How can a small helical protein grip a surface that mixes oily side chains with exposed charges? Covering the oily parts releases water, but any charge covered along with them needs a new partner. That is the problem posed by this site on a thioredoxin from a Spirochaetaceae bacterium. The structures and outcomes described here all come from computation, and none from experiment.

Target: MTSVQSVQDMENVVLSNTWVCIFFTRSNCAASAADLPRVRRMLNKFSDMVGCIFNIDDEPAAAGRYLVFDTPAVIVYFNGKPVIRQTGGVTPNEIYNALQQMHQQQDLS

Starting minibinder, 67 residues: MPEEDRQLAEEFLVHITEWAKNRDMTKKAKAKAILAKLQEKYTVNELQDAMGIILPEVTERAARENN

Co-folded model of the target and the binder:
């Protein structure tokens, strides 16, 4: 997973890659520190996934840009469009199941 | 987006950014009230897309005013 420090850079990543997962965090957020390794392990199961870490304290305007008011949060993009959104807590197993289903549907299409 | 809804979105961005900088809970509450009003007409995805367009404009305007 790669750290991204600005909204502009994050938009470029989302638009340049087929699958992007953004893990939103803030400094001194214990829940974010606990959930990041779980999300990283889950994303490693998808070879086509670009995983990013965005600390909102690096650019506070990201809170409004992505409508994220509690961390940890996850937004997954497919072809530049948001397809999974969890805020105020993350459940890596639910994200995994959703991504698995979307990848199977993509293969059958 | 109608002009009055866009002005609300700009106000939202100002308040929530100030909260994110300063942890000012009054600003968070103001921003969340505006967001709730916008969500009567728009989905989260529509608002997220709109914020991607509006945020650069708000940022540029603020930079000019500080110079």
């Amino acid at each position: 997973m790669t750290s991204v420090q600005s909204v502009q850079d994050m938009e470029n990543v989302v638009l340049s890659n087929t699958w992007v997962c953004i893990f939103f965090t803030r400094s001194n957020c214990a829940a974010s520190a606990a959930d990041l390794p779980r999300v990283r392990r889950m994303l490693n199961k998808f070879s086509d996934m670009v995983g990013c870490i965005f600390n909102i304290d690096d650019e506070p305007a990201a809170a409004g840009r992505y409508l994220v008011f509690d961390t940890p949060a996850v937004i997954v993009y497919f072809n530049g469009k948001p397809v999974i959104r969890q805020t105020g807590g993350v459940t890596p197993n639910e994200i995994y199941n959703a991504l698995q289903q979307m990848h199977q549907q993509q293969d059958l299409s | 987006m109608p002009e009055e809804d866009r002005q609300l979105a700009e106000e939202f961005l100002v308040h929530i950014t100030e909260w994110a900088k300063n942890r000012d809970m009054t600003k968070k509450a103001k921003a969340k009230a505006i967001l709730a009003k916008l969500q009567e007409k728009y989905t989260v995805n529509e608002l997220q897309d709109a914020m991607g367009i509006i945020l650069p404009e708000v940022t540029e305007r603020a930079a000019r005013e500080n110079n």

The binder's first helix lies across the target's Pro60, Ala61, Ala63, Gly64, Leu67 and Phe69. Its second helix meets target Phe69 and Asp70, and its third runs past target Arg65, Tyr66, Tyr77, Pro82 and Arg85. Every replacement is in the binder, and each variant is compared with the parent, the best design so far.

What happens with Phe12 to Leu in the first helix and Leu55 to Lys in the third? Prediction: the variant ranks worse. Leu12 keeps target Leu67 and Phe69 but no longer reaches Gly64. Lys55 gives up packing on target Val7 and Ala61, and its new salt bridge with target Glu11 comes with a positive charge beside Arg65. Either replacement could be responsible.

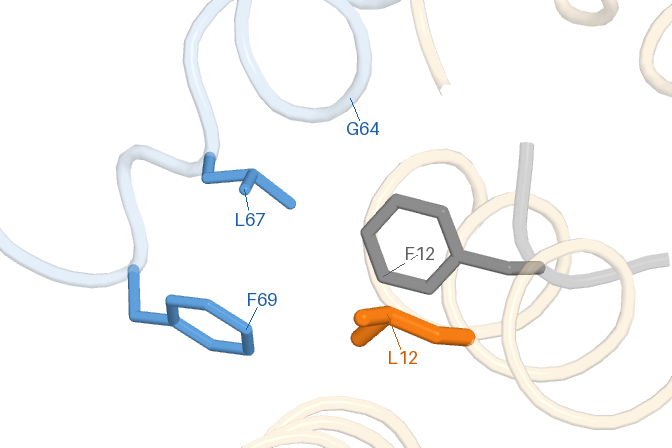
Phe12 to Leu beside target Gly64, Leu67 and Phe69, with the old side chain gray, the new one orange and target residues blue. Each close-up shows one of several predicted models, with close polar atoms joined by dashes; the text follows the consensus of the predictions, so the two can differ.

How do Gln48 to Glu and Val58 to Met, both in the third helix, fare? Prediction: the variant outperforms in silico and becomes the parent. Like glutamine, Glu48 packs on target Tyr66 and hydrogen-bonds to Tyr77 and, through backbone, to Arg65. It adds packing on Tyr77 and salt bridges with Arg65 and Arg85. Position 58 has no lasting target contact, so charge pairing is the likelier cause, though the replacements are not tested separately.

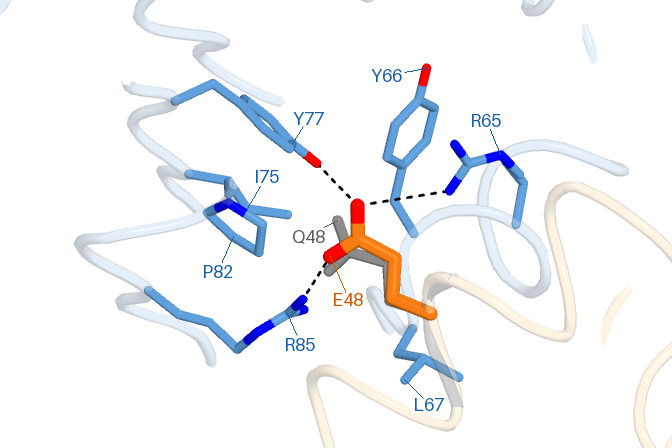
Gln48 to Glu among target Arg65, Tyr66, Tyr77 and Arg85.

What about Thr17 to Val in the first helix, with Glu48 to Ile? Prediction: the computed affinity is lower. Val17 only grazes target Pro60 and Ala61, where threonine packs. Ile48 reaches target Leu67 but loses the salt bridges and both tyrosines, which probably contributes to the drop.

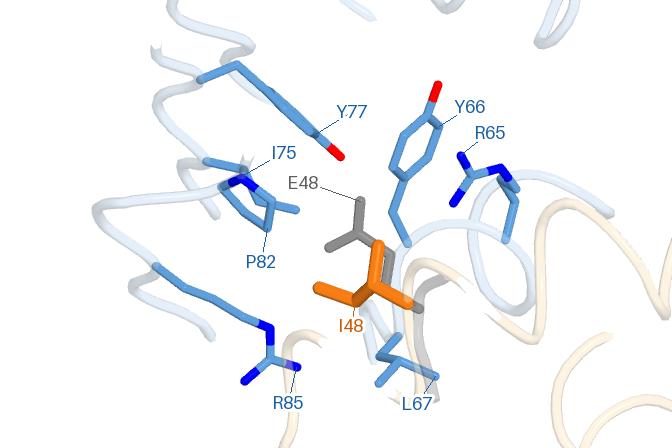
Glu48 to Ile near target Arg65, Leu67 and Arg85.

What follows from Leu35 to Arg in the second helix, with Glu48 to Lys? Prediction: the variant ranks far worse. Arg35 still packs on target Phe69, but brings a charge to an oily spot. Lys48 trades the salt bridges for a like charge near target Arg85. Both may cost something.

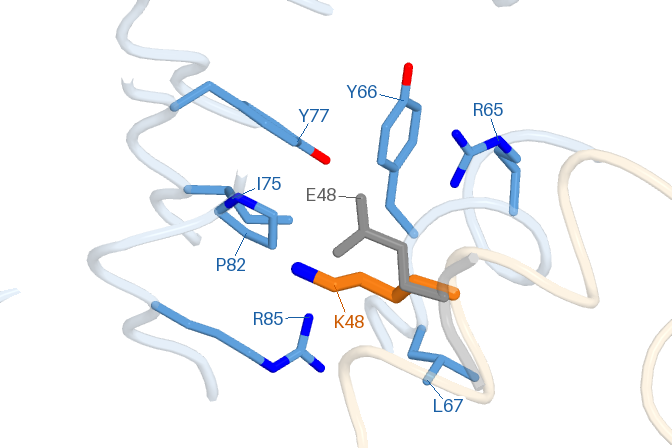
Glu48 to Lys near target Arg65, Tyr66 and Arg85.

Do the binder's Glu11 to Arg, in the first helix, and Asn67 to Gln, at the chain's end, make a difference? Prediction: the effect is positive, and both are carried forward. Neither position touches the target consistently before or after, so the contacts do not explain the gain.

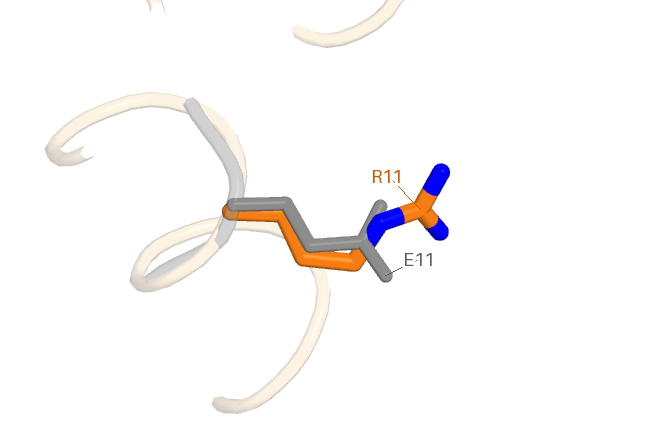
The binder's Glu11 to Arg, with no target residue near enough to draw.

What does Leu47 to Phe do in the third helix? Prediction: it is computed to be strongly unfavorable. The ring packs on target Leu67, which leucine only brushes, but binder Glu48 loses its packing on target Tyr66 and binder Met51 loses Leu67. The extra bulk may unsettle its neighbors.

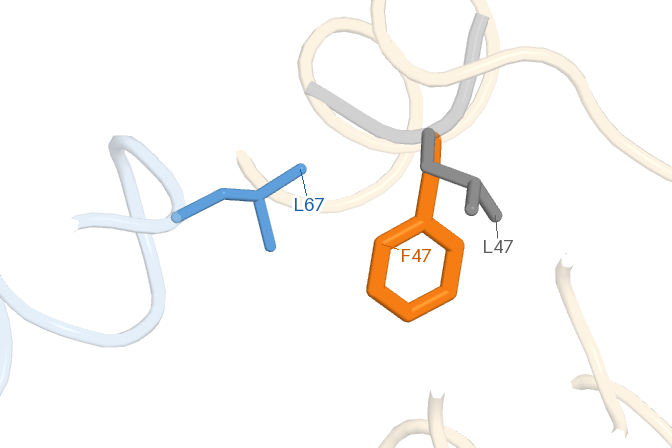
Leu47 to Phe beside target Leu67.

How does Glu48 to Arg fare alone? Prediction: the variant underperforms by a wide margin. The backbone hydrogen bond to target Arg65 and the packing on Tyr66 survive, but the salt bridges and the Tyr77 contacts vanish, and a positive charge now sits by Arg85. With nothing else replaced, this is the clearest sign that the pocket prefers an acid to a base.

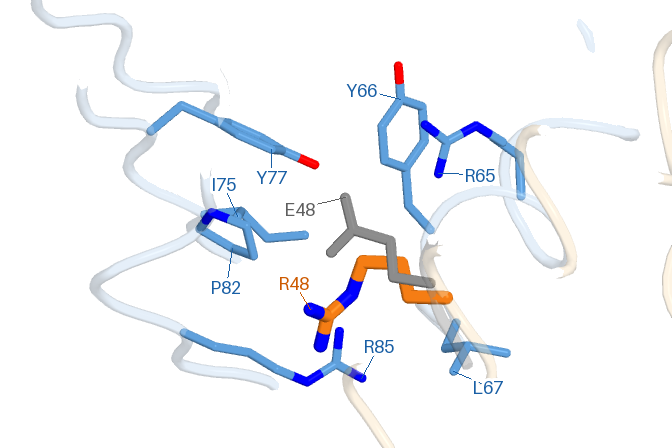
Glu48 to Arg near target Arg65, Tyr77 and Arg85.

And Glu48 to Phe together with Leu55 to Asp? Prediction: the modelled affinity is much lower. Phe48 packs on target Tyr66, Leu67, Ile75, Tyr77 and Pro82, but forms none of glutamate's polar bonds. Asp55 leaves target Ala61 and pairs with Arg65. Broad packing and a relocated salt bridge apparently cannot make up for what is lost.

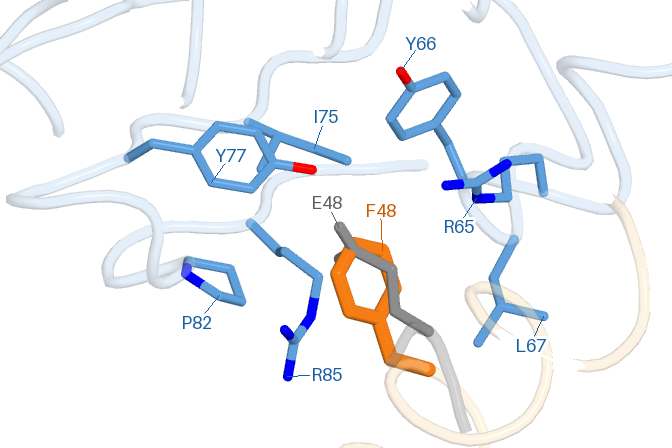
Glu48 to Phe among target Tyr66, Leu67, Ile75, Tyr77 and Pro82.

What comes of Phe12 to His with Leu47 to Ile? Prediction: the effect is negative. The more polar His12 retains target Leu67 and Phe69 but loses Gly64, while Ile47 packs more closely on Leu67 than leucine does. The cost cannot be assigned to either alone.

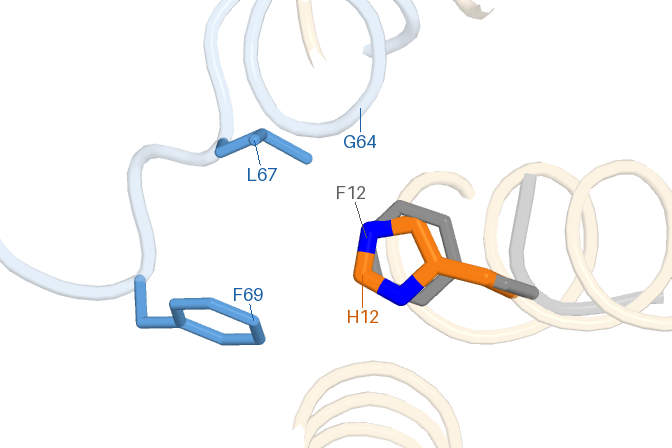
Phe12 to His beside target Gly64, Leu67 and Phe69.

What if Phe12 to Val is paired with its neighbor, Leu13 to Tyr? Prediction: the rank is essentially unchanged, and the parent stays. Val12 retains only a faint touch on target Leu67, and Tyr13 packs on Gly64 as leucine does. Binder Ile16 gains target Gly64 and Leu67, perhaps compensating. A ring at position 12 therefore seems dispensable in some settings.

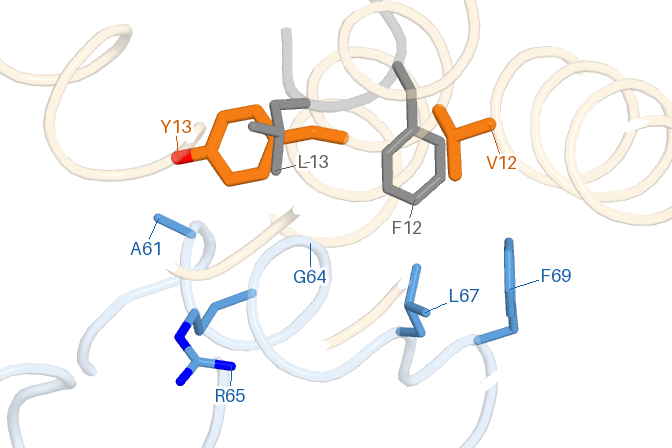
Phe12 to Val and Leu13 to Tyr near target Gly64, Leu67 and Phe69.

How does Trp19 to Tyr, in the first helix, turn out? Prediction: the computed affinity is higher, making this the new parent. Tyrosine keeps the packing on target Phe69 and adds a hydrogen bond to Asp70. Binder Ala31 also reaches Phe69 and binder Ile16 reaches Gly64, although binder Lys28 loses its hydrogen bond to the Phe69 backbone. A smaller ring with a hydroxyl plausibly suits this boundary between oily and charged surface.

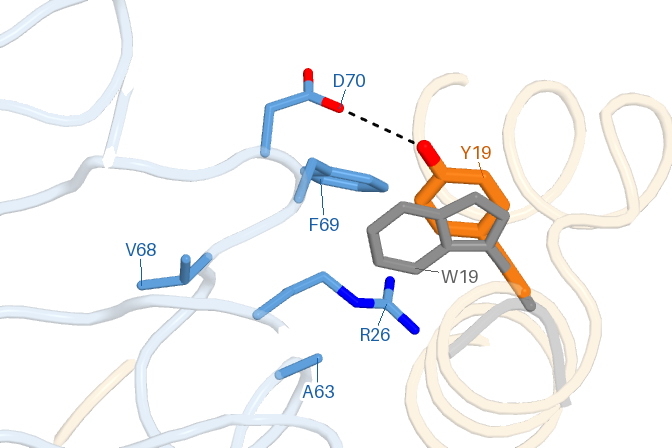
Trp19 to Tyr beside target Phe69 and Asp70.

What is the effect of Ile16 to Leu, in the middle of the first helix? Prediction: the two rank about level, so isoleucine remains. Leucine covers the same target Ala63, Gly64 and Phe69. Binder Tyr19 loses its contacts with target Phe69 and Asp70 at no evident cost, a caution against crediting tyrosine's advantage to its hydrogen bond alone.

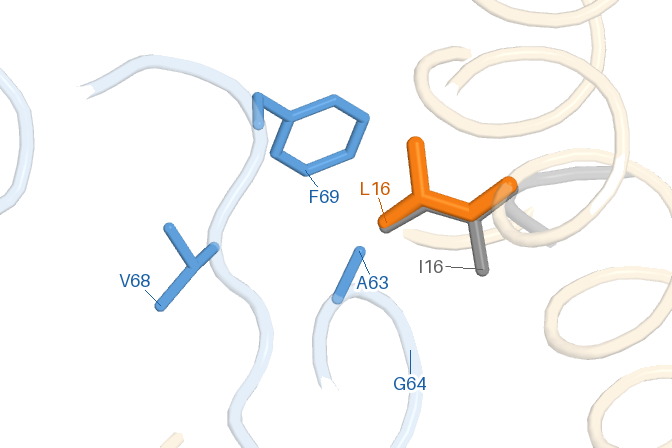
Ile16 to Leu against target Ala63, Gly64 and Phe69.

How does Ala20 to Leu in the first helix combine with Glu48 to Ile? Prediction: the pair is computed to be very unfavorable. Leu20 adds target Ala63 to its packing on Pro60 but loses the backbone hydrogen bond to Arg26, and binder Ile16 loses Ala63 and Gly64. Ile48 again lacks the salt bridges, so both sites are suspect.

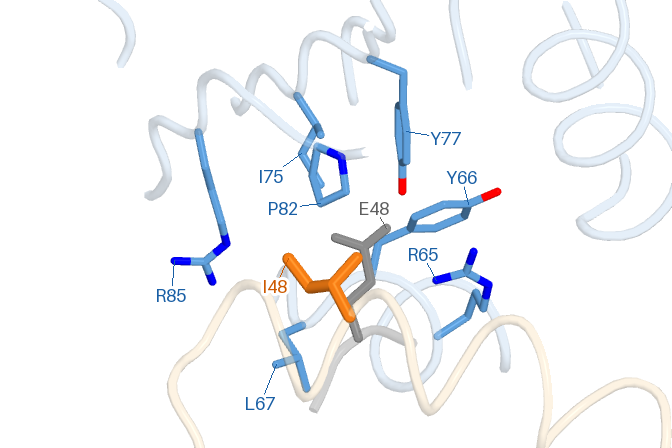
Glu48 to Ile near target Arg65, Tyr66, Leu67 and Arg85.

And Ala20 to Leu with Asn45 to Glu in the third helix? Prediction: the variant ranks much worse. Glu45 packs on target Pro82 as asparagine does, and Leu20 keeps the bond to Arg26 this time. In both Leu20 variants, leucine takes over target Ala63 from binder Ile16, and binder Tyr19 loses Phe69. That suggests crowding, though Leu20 is never tested alone.

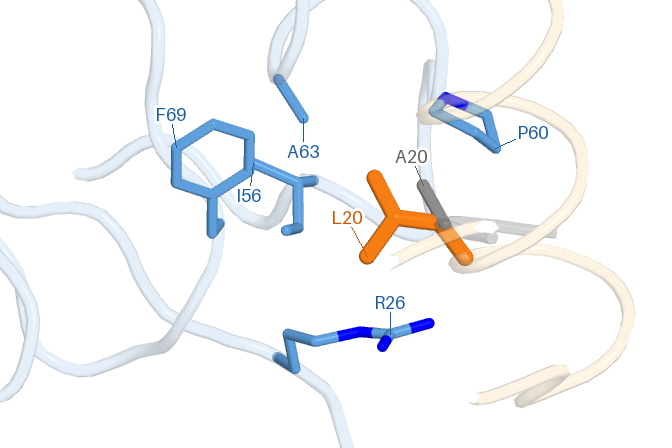
Ala20 to Leu near target Arg26, Pro60 and Ala63.

What about Lys21 to Glu in the first helix and Lys28 to Arg in the second? Prediction: the effect is roughly neutral, and neither is kept. Position 21 packs on target Pro60 with either charge. Arg28, like lysine, rests on target Phe69 and forms a salt bridge with Asp70.

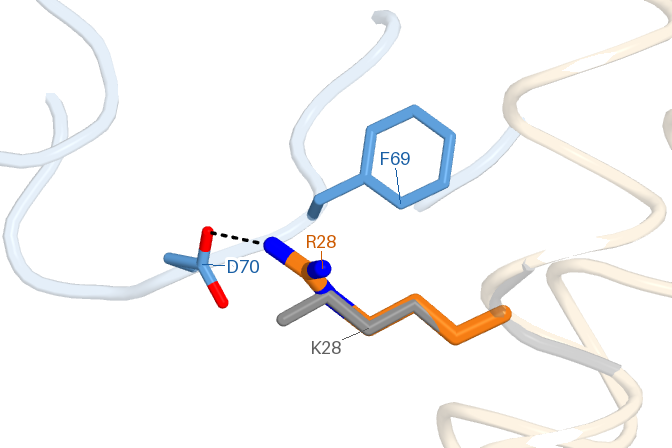
Lys28 to Arg beside target Phe69 and Asp70.

What happens with Ile16 to Arg? Prediction: the expected affinity is far lower. Arginine retains isoleucine's packing partners and adds hydrogen bonds to the backbone of target Val68 and Phe69, while binder Tyr19 and Lys28 lose their packing on Phe69. Since leucine is tolerated here, the likely problem is a long, charged side chain in a snug, oily space.

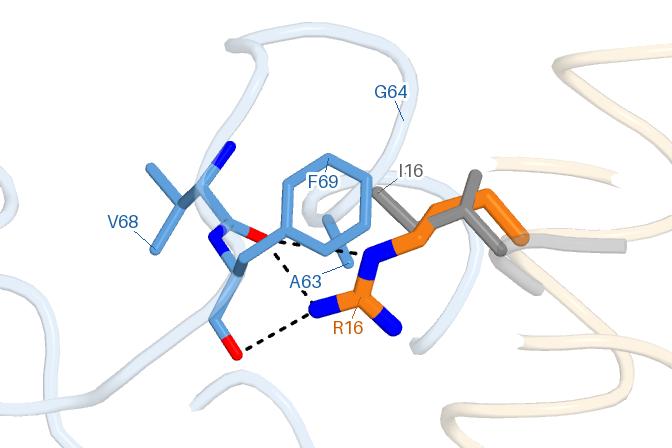
Ile16 to Arg near target Ala63, Gly64, Val68 and Phe69.

Does Arg23 to Lys, in the loop after the first helix, matter? Prediction: the rank hardly moves, and the parent stands. Either residue leaves a positive charge close to target Arg26.

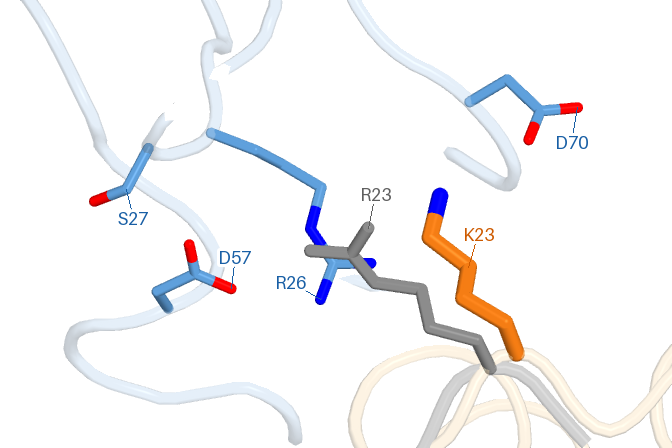
Arg23 to Lys near target Arg26 and Asp57.

What results from Ile16 to Phe with Thr17 to Asn? Prediction: the variant underperforms badly in silico. Phe16 adds target Val68 to its contacts, while Asn17 keeps Ala61 but loses Pro60. Binder Ala20, Lys21 and Leu55 lose their respective contacts with target Arg26, Pro60 and Ala61. The larger ring may shift the binder, but asparagine could share the blame.

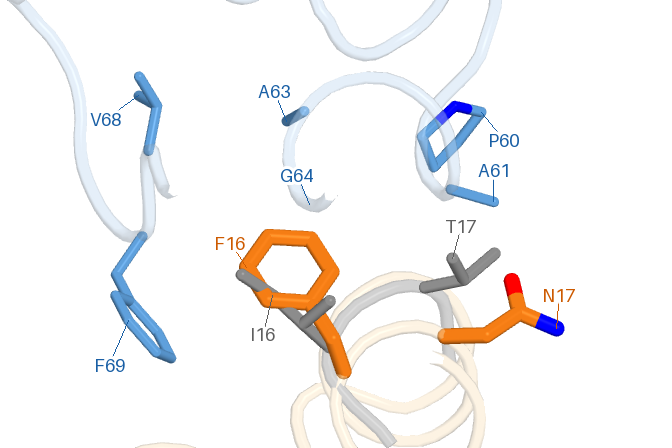
Ile16 to Phe and Thr17 to Asn near target Pro60, Ala61, Val68 and Phe69.

The best design overall carries Glu11 to Arg, Trp19 to Tyr, Gln48 to Glu, Val58 to Met and Asn67 to Gln. It ranks far better than the start, and its interface is predicted with confidence.

Final design: MPEEDRQLAERFLVHITEYAKNRDMTKKAKAKAILAKLQEKYTVNELEDAMGIILPEMTERAARENQ

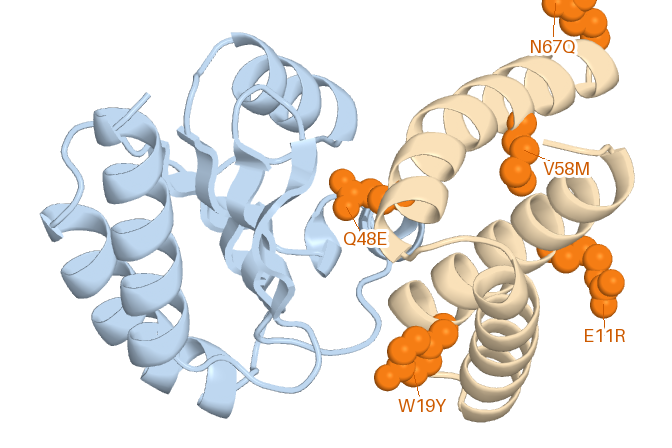
The final complex, with the target pale blue, the binder pale orange and side chains that differ from the start as orange spheres.

What, then, does this target want? The predictions favor glutamate at binder position 48, pairing with target Arg65 and Arg85 and hydrogen-bonding to Tyr77. They favor a medium aliphatic side chain at 16, against target Ala63, Gly64 and Phe69, and tyrosine over tryptophan at 19. Binder Phe12 and Leu35 complete the oily contact around Phe69, while lysine or arginine at 28 pairs with target Asp70.

On weaker evidence, from paired replacements, they favor keeping alanine at 20, threonine at 17 and leucine at 55. They disfavor arginine at 16, phenylalanine at 47, and basic or purely hydrophobic side chains at 48. Added bulk often gains a local contact while its neighbors lose theirs, so judge each replacement by the whole interface.